User: The target is the phosphatase-like domain of a beta-lactamase hydrolase-like protein from Betaproteobacteria.

Target sequence: MKINKINEEISVSEQINVDDLKIIKDAGFNTIICNRPDNESADQTPQEIIKSAAESVGLNYSFIPIFPGQFTQQAVDEFNEIFLEKENGPIFAYCRTGTRSCTLWALANRDKMSGNEIVEQAKGAGYDLSQLFL

Starting minibinder: QPISVEELSPEDRKKFKKIFENIKSPVLFVAKISENTYFLITGGKLYAYANPPKKLKKRLEKIIELLSQ

Predicted starting complex, target first:
Amino acid sequence: MKINKINEEISVSEQINVDDLKIIKDAGFNTIICNRPDNESADQTPQEIIKSAAESVGLNYSFIPIFPGQFTQQAVDEFNEIFLEKENGPIFAYCRTGTRSCTLWALANRDKMSGNEIVEQAKGAGYDLSQLFL
Amino acid sequence: QPISVEELSPEDRKKFKKIFENIKSPVLFVAKISENTYFLITGGKLYAYANPPKKLKKRLEKIIELLSQ
């Protein structure tokens, strides 16, 4: 799997597997956020299995499922409870490709950062959010 | 130009109501309701587009594809 760094506080990724959790821990992350609902594909590792593996290597874990194209205020609020507490960082968030995780970060930071800075940080991580935030 | 929900066809208004009944407090939502009708929620505002210009239609479809990732 590839770690797509947005900034010093958060990186995003495509779907991960159990073997990835030690790599993520050794890279210096403290918290996993799963943004992918279960059963999106047949070969998808269930979030409960990722949760157990994350906790076994000392990572914090939160499940904030984002259904495709459906971002709610509840998801933004749950993300901010984790993101704004510095002891939880750095954060590693994932979905199918990382795009929903990146978009959730962008929505949570919309009132703190300009649209241009959001789009530039997302671009540096490999995600084009210009149609949404410019 | 976006239109109001009341300007949608009865068929498209029914689809719109069904979607909104199933999503609590959306902050970002994009959907193709019918061949030429789109909904967008962003920045706390709702937009409905019937027969949007080609450029806007292409942008809306790019956003739908992006957010399915």

Every structure here, and every gain, loss or lack of change, is a computed estimate rather than a measurement.

What do the binder substitutions S25T, P26K and L28V do?

Model: They are predicted to impair binding. Lys26 gains contact with the target's Gln70, but Thr25 loses the backbone hydrogen bond to target Gln73. The shorter Val28 still meets the target's Phe71 and Leu107 but misses Leu132 and loses its backbone bond to Phe71, which probably loosens the binder's first strand.

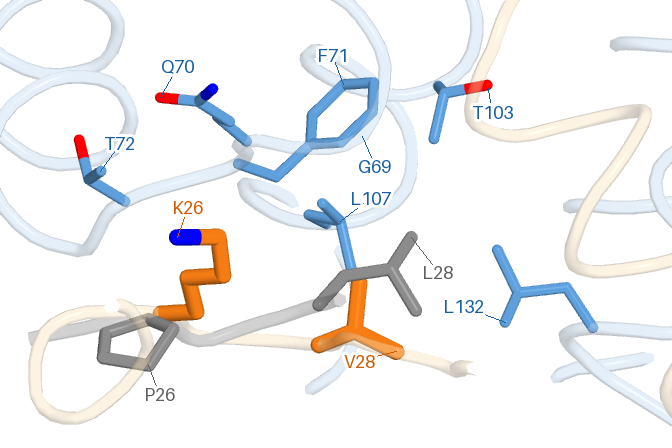
L28V and P26K near target Gln70, Phe71, Leu107 and Leu132, with old side chains gray, new ones orange and target residues blue. Dashes in these pictures mark polar contacts in a single prediction; only those that persist from model to model count as bonds in the text.

User: What about K24Y, V30L and Q69N?

Model: Predicted affinity falls sharply. Binder positions 24 and 30 only graze the target before and after, and Asn69 keeps glutamine's hydrogen bonds to target Arg96 and Thr97. The binder's Leu67 does lose the target's Thr103 and Leu132, but how these substitutions cause so large a drop is unclear.

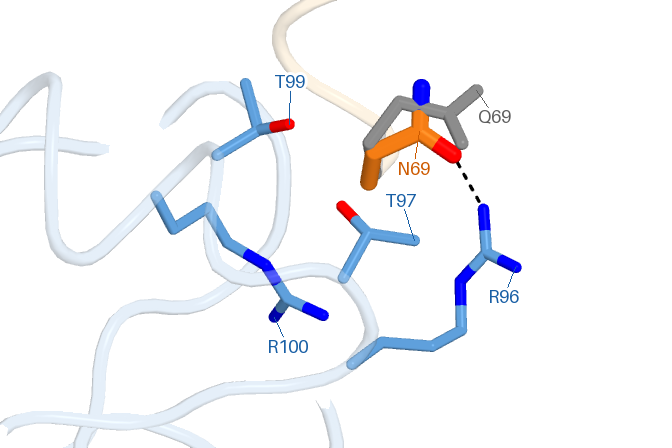
Q69N beside target Arg96, Thr97 and Thr99.

User: And F29W, L66E and L67G?

Model: This mutant is strongly disfavored by the calculation, which finds no reliable bound arrangement. In the starting binder, Phe29 rests on target Gln70, Leu66 on Thr99 and Leu132, and Leu67 on a patch including Phe71 and Thr103. Replacing the leucines with a charge and a helix-weakening glycine plausibly removes nonpolar anchoring.

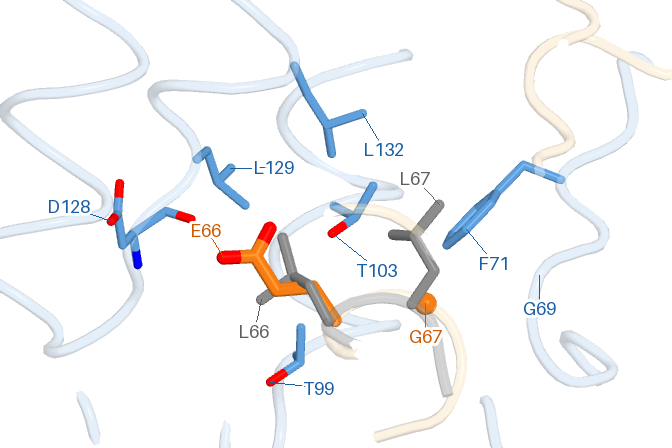
L67G and L66E near target Phe71, Thr99, Thr103 and Leu132.

User: How do I23T, S25H and L67I fare?

Model: They are expected to reduce affinity. Thr23 hydrogen-bonds to target Gln70, and His25 keeps the backbone bond to target Gln73. Ile67, branching closer to its backbone than leucine, holds the target's Gly69 and Phe71 but not Thr103 or Leu132, suggesting that shape matters here. The binder's Gln69 also loses its bond to target Arg96.

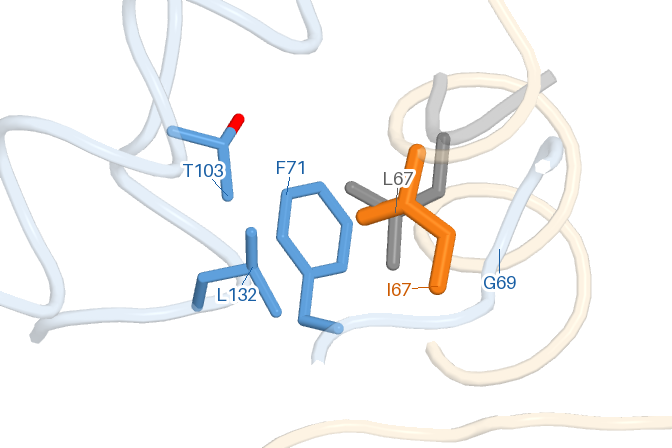
L67I with target Gly69, Phe71, Thr103 and Leu132.

User: What happens with S25A and S68D?

Model: Predicted affinity is essentially unchanged, so the starting design remains the running best. Ala25 keeps the bond to target Gln73, which uses the backbone and needs no serine hydroxyl. Asp68 adds a backbone hydrogen bond to target Arg96, while the binder's Leu67 loses target Leu132.

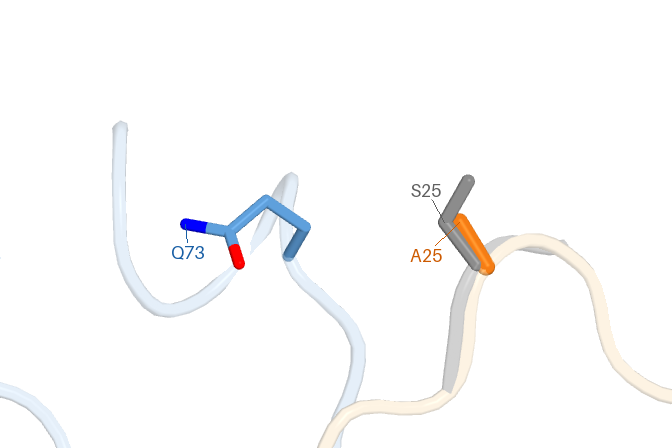
S25A next to target Gln73.

User: What about P26Y and S34D?

Model: The modelled interface improves, and this mutant becomes the running best. Pro26 only brushes the target, whereas Tyr26 lays its broad side chain against target Thr72. The binder's Val27 also gains target Val76, though some contacts elsewhere slip. Position 34 has no lasting contact either way, so tyrosine is the likelier contributor, but it is not tested alone.

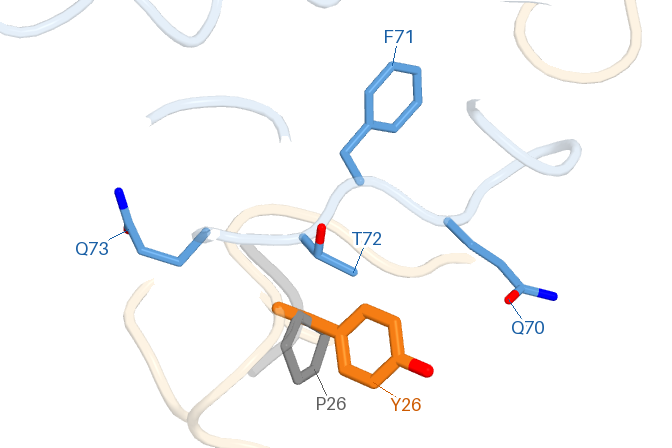
P26Y near target Gln70, Phe71, Thr72 and Gln73.

User: And K32R, T42V and A50S?

Model: They have no clear effect on predicted binding and are not carried forward. None of these binder strand positions touches the target consistently, before or after, which fits the neutral result.

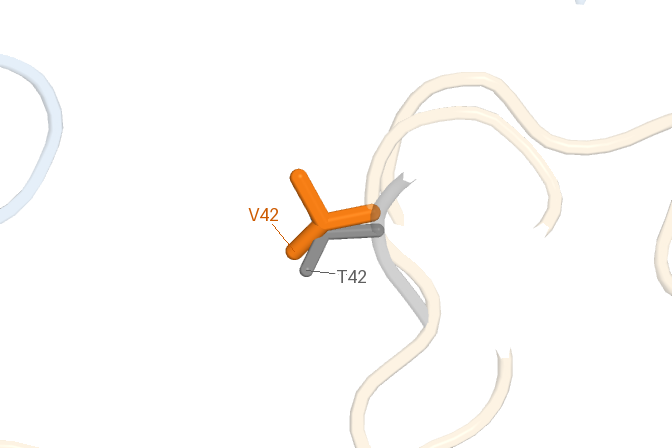
T42V, with no target residue near enough to draw.

User: What do Y26D and K62L do?

Model: The modelled interface deteriorates markedly. Asp26 hydrogen-bonds to target Gln70 but gives up tyrosine's contact with Thr72. Leu62 loses the contact that lysine makes with target Gln131. The new polar bond apparently cannot make up for the lost packing.

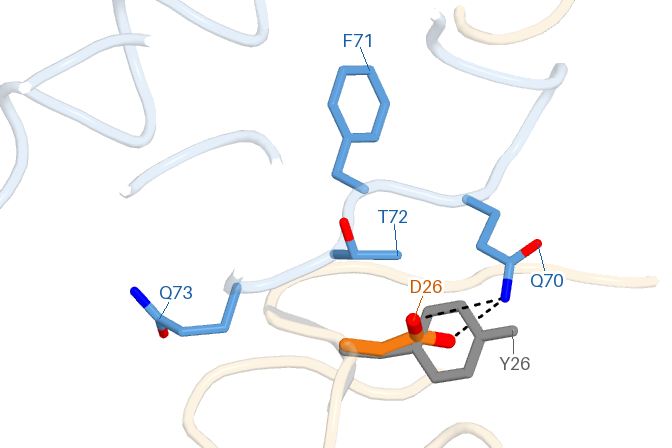
Y26D near target Gln70 and Thr72.

User: How about F29A, A48K and S68A?

Model: These are expected to enhance affinity, and the mutant becomes the running best, retaining Tyr26 and Asp34. Ala29 gives up phenylalanine's contact with target Gln70, which the binder's Ile19 now meets. Ala68 loses a backbone bond to target Arg96, and position 48 stays out of contact. A small residue at 29 may let the strand settle, and alanine suits the helix at 68, but the contacts alone do not explain the gain.

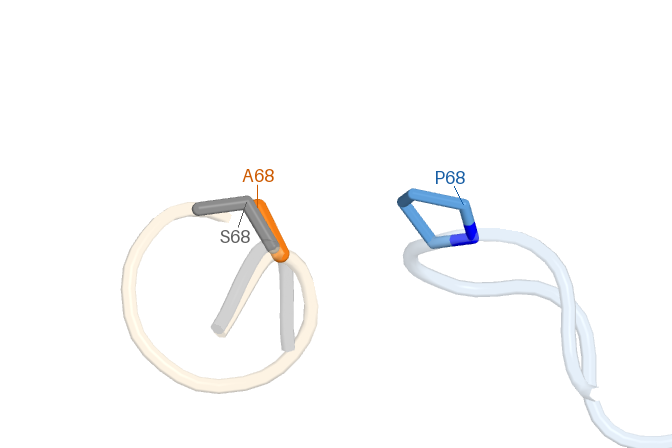
S68A beside target Pro68.

User: What follows from L28W, R59Y and Q69A?

Model: A large loss of affinity is predicted. Trp28 keeps its backbone bond to target Phe71 but no longer packs against it. Tyr59 still bonds to the backbone of target Gln131 but misses that of Leu134, which arginine's long, multi-donor side chain also reaches. Ala69 loses the bond to target Arg96 and the contact with Thr99. Any of these losses could contribute.

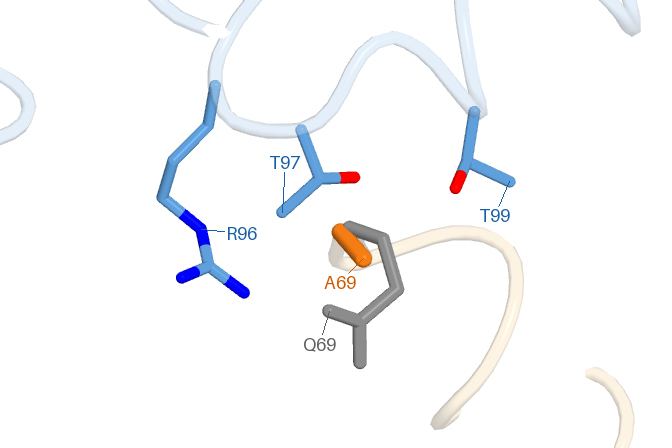
Q69A with target Arg96, Thr97 and Thr99.

User: And V27A, L28Y and L67K?

Model: They are predicted to impair binding severely. Ala27 falls short of target Leu107, while Tyr28 keeps leucine's contacts and adds a bond to the backbone of target Leu132. Lys67 loses the backbone bond to target Gly69 and the contact with Thr103. Bringing a charge beside the target's nonpolar Phe71 is probably costly too.

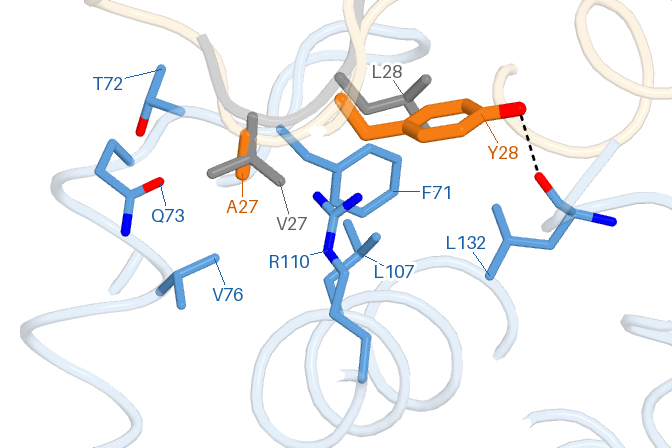
L28Y and V27A near target Phe71, Gln73, Leu107 and Leu132.

User: What about Y26F, L28F and A29L?

Model: Predicted affinity drops steeply. Phe26 keeps target Thr72, both it and Leu29 reach target Gln70, and Phe28 has the same partners as leucine. The binder's Ile19 loses Gln70, and its Val27 shifts from target Leu107 toward Phe71 and Thr72. Extra bulk may displace the strand, though the contacts hardly account for the size of the loss.

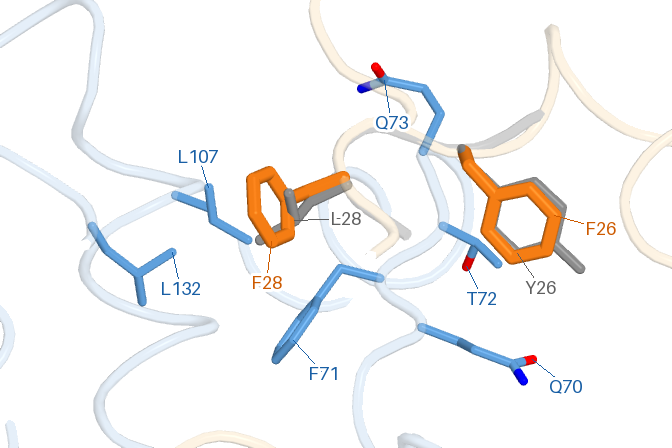
L28F and Y26F near target Phe71, Thr72, Leu107 and Leu132.

User: How do A29V, I63K and Q69S compare?

Model: The calculation disfavors them. Val29 gains target Gln70, and Ser69 preserves glutamine's bonds to target Arg96 and Thr97. Lys63 keeps target Gln131 but loses isoleucine's nonpolar contact with Leu132, and the binder's Arg59 lets go of Gln131. A weaker hold by this helix may be responsible.

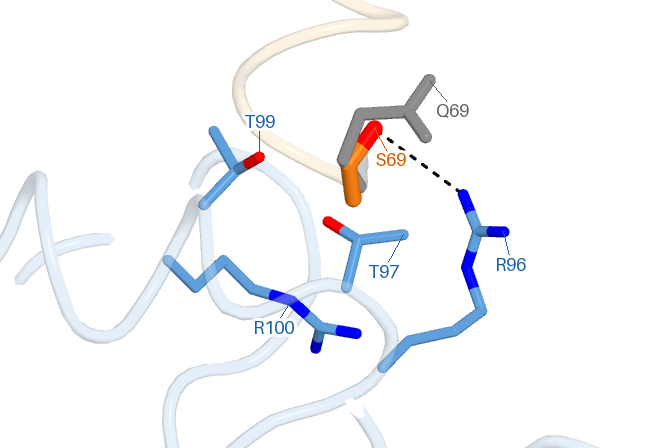
Q69S beside target Arg96, Thr97 and Thr99.

User: What do L67F and A68H do?

Model: They are expected to reduce affinity. Phe67 adds target Leu132 to leucine's contacts, and His68 gains target Pro68 and a backbone bond to Arg96. However, position 67 loses its backbone bond to target Gly69, the binder's Leu28 stops packing against Phe71, and its Gln69 loses its bond to Arg96. The larger rings may crowd their neighbors.

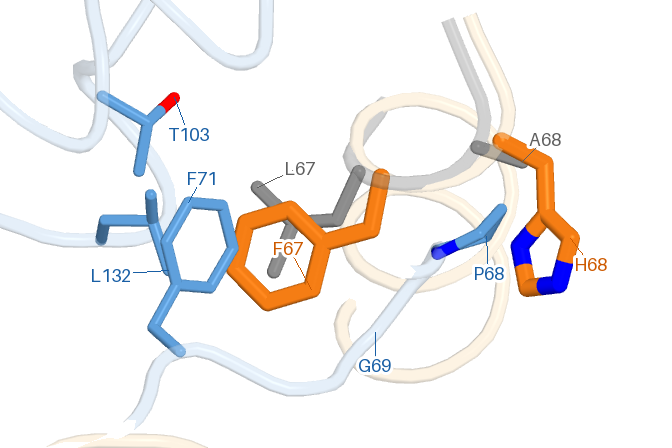
L67F and A68H near target Pro68, Gly69, Phe71 and Leu132.

User: And A29E with R59L?

Model: The pair is heavily disfavored by the calculation, leaving no dependable model of the complex. Leucine cannot reproduce Arg59's side-chain hydrogen bonds to the backbone of target Gln131 and Leu134, and Glu29 puts a charge where alanine skims target Gly69. Either could be to blame.

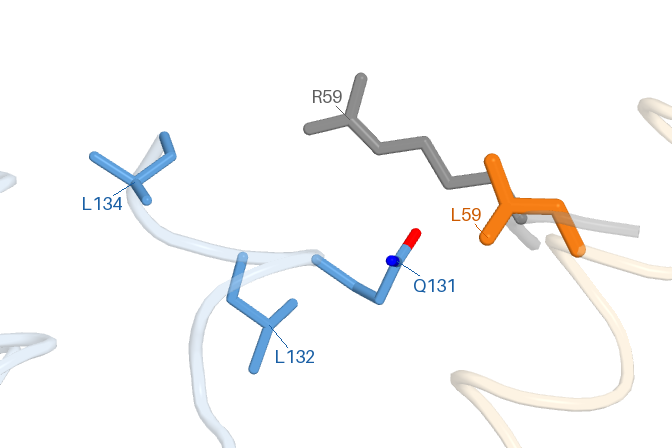
R59L with target Gln131, Leu132 and Leu134.

User: What about Y26F, A29V and L67E?

Model: The modelled interface deteriorates greatly. Phe26 meets the target's Gln70 and Thr72, while Val29 makes only glancing contact. Glu67 keeps the backbone bond to target Gly69 but loses Thr103 and sets a charge against Phe71, probably a poor match. The binder's Val30 also loses its backbone bond to Gly69.

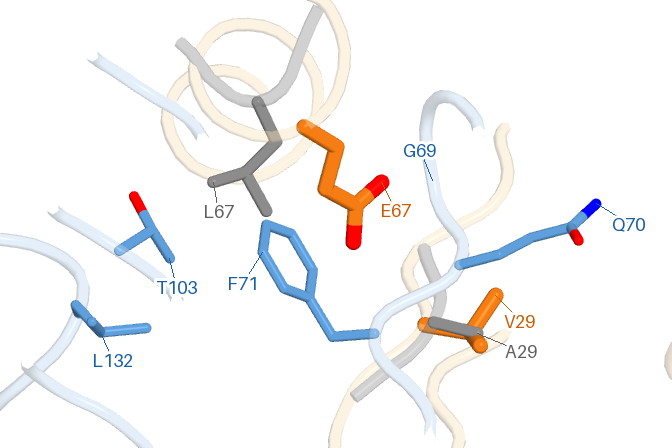
L67E and A29V near target Gly69, Gln70, Phe71 and Thr103.

User: How do L28K and K62Y fare?

Model: Predicted affinity falls. Lys28 keeps target Phe71 and bonds to the backbone of Leu132, but loses leucine's packing against Leu107 and Leu132, suggesting that this site prefers a nonpolar tip. Tyr62 sits more firmly on target Gln131 than lysine does, while the binder's Arg59 trades its bonds to the target backbone for one to the Gln131 side chain.

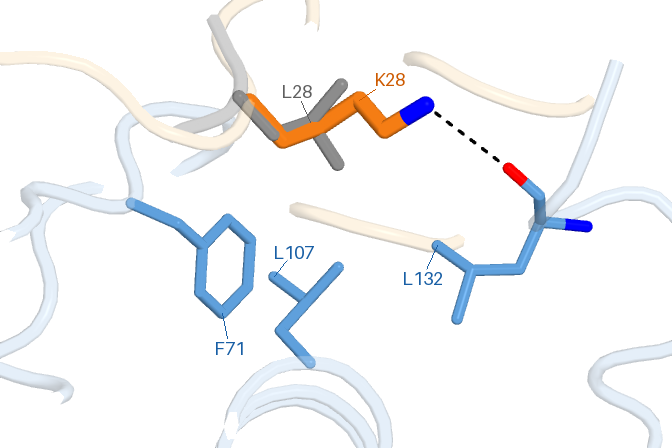
L28K with target Phe71, Leu107 and Leu132.

User: Which design comes out best overall?

Model: The one carrying P26Y, F29A, S34D, A48K and S68A. It is predicted to bind far better than the start, with a confidently modelled interface.

Final sequence: QPISVEELSPEDRKKFKKIFENIKSYVLAVAKIDENTYFLITGGKLYKYANPPKKLKKRLEKIIELLAQ

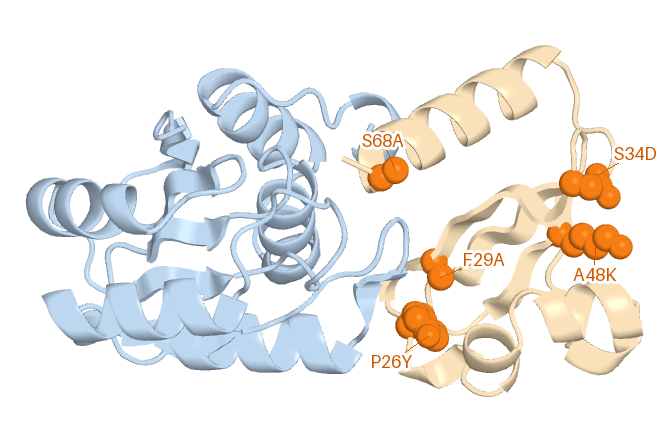
The final complex, with the target pale blue, the binder pale orange and side chains that differ from the start as orange spheres.

User: What does this target want from a binder?

Model: The predictions favor a binder whose residues 25, 27, 28 and 30 pair through backbone hydrogen bonds with the target's Gly69 to Gln73. Along that stretch they favor Tyr26 against target Thr72, Val27 reaching Leu107, Leu28 against Phe71, Leu107 and Leu132, and a small Ala29.

On the binder's last helix and tail, they favor Arg59 bonding to the backbone of target Gln131 and Leu134, nonpolar Ile63 on Leu132 and Leu66 on Thr99, Leu67 against Gly69, Phe71 and Thr103, and Gln69 bonding to Arg96 and Thr97.

They argue against charges at binder positions 28, 63, 66 and 67, against aromatic rings or differently branched side chains in place of Leu28 and Leu67, and against enlarging Ala29 or replacing Arg59 or Gln69. Because substitutions come in groups, each preference is an inference.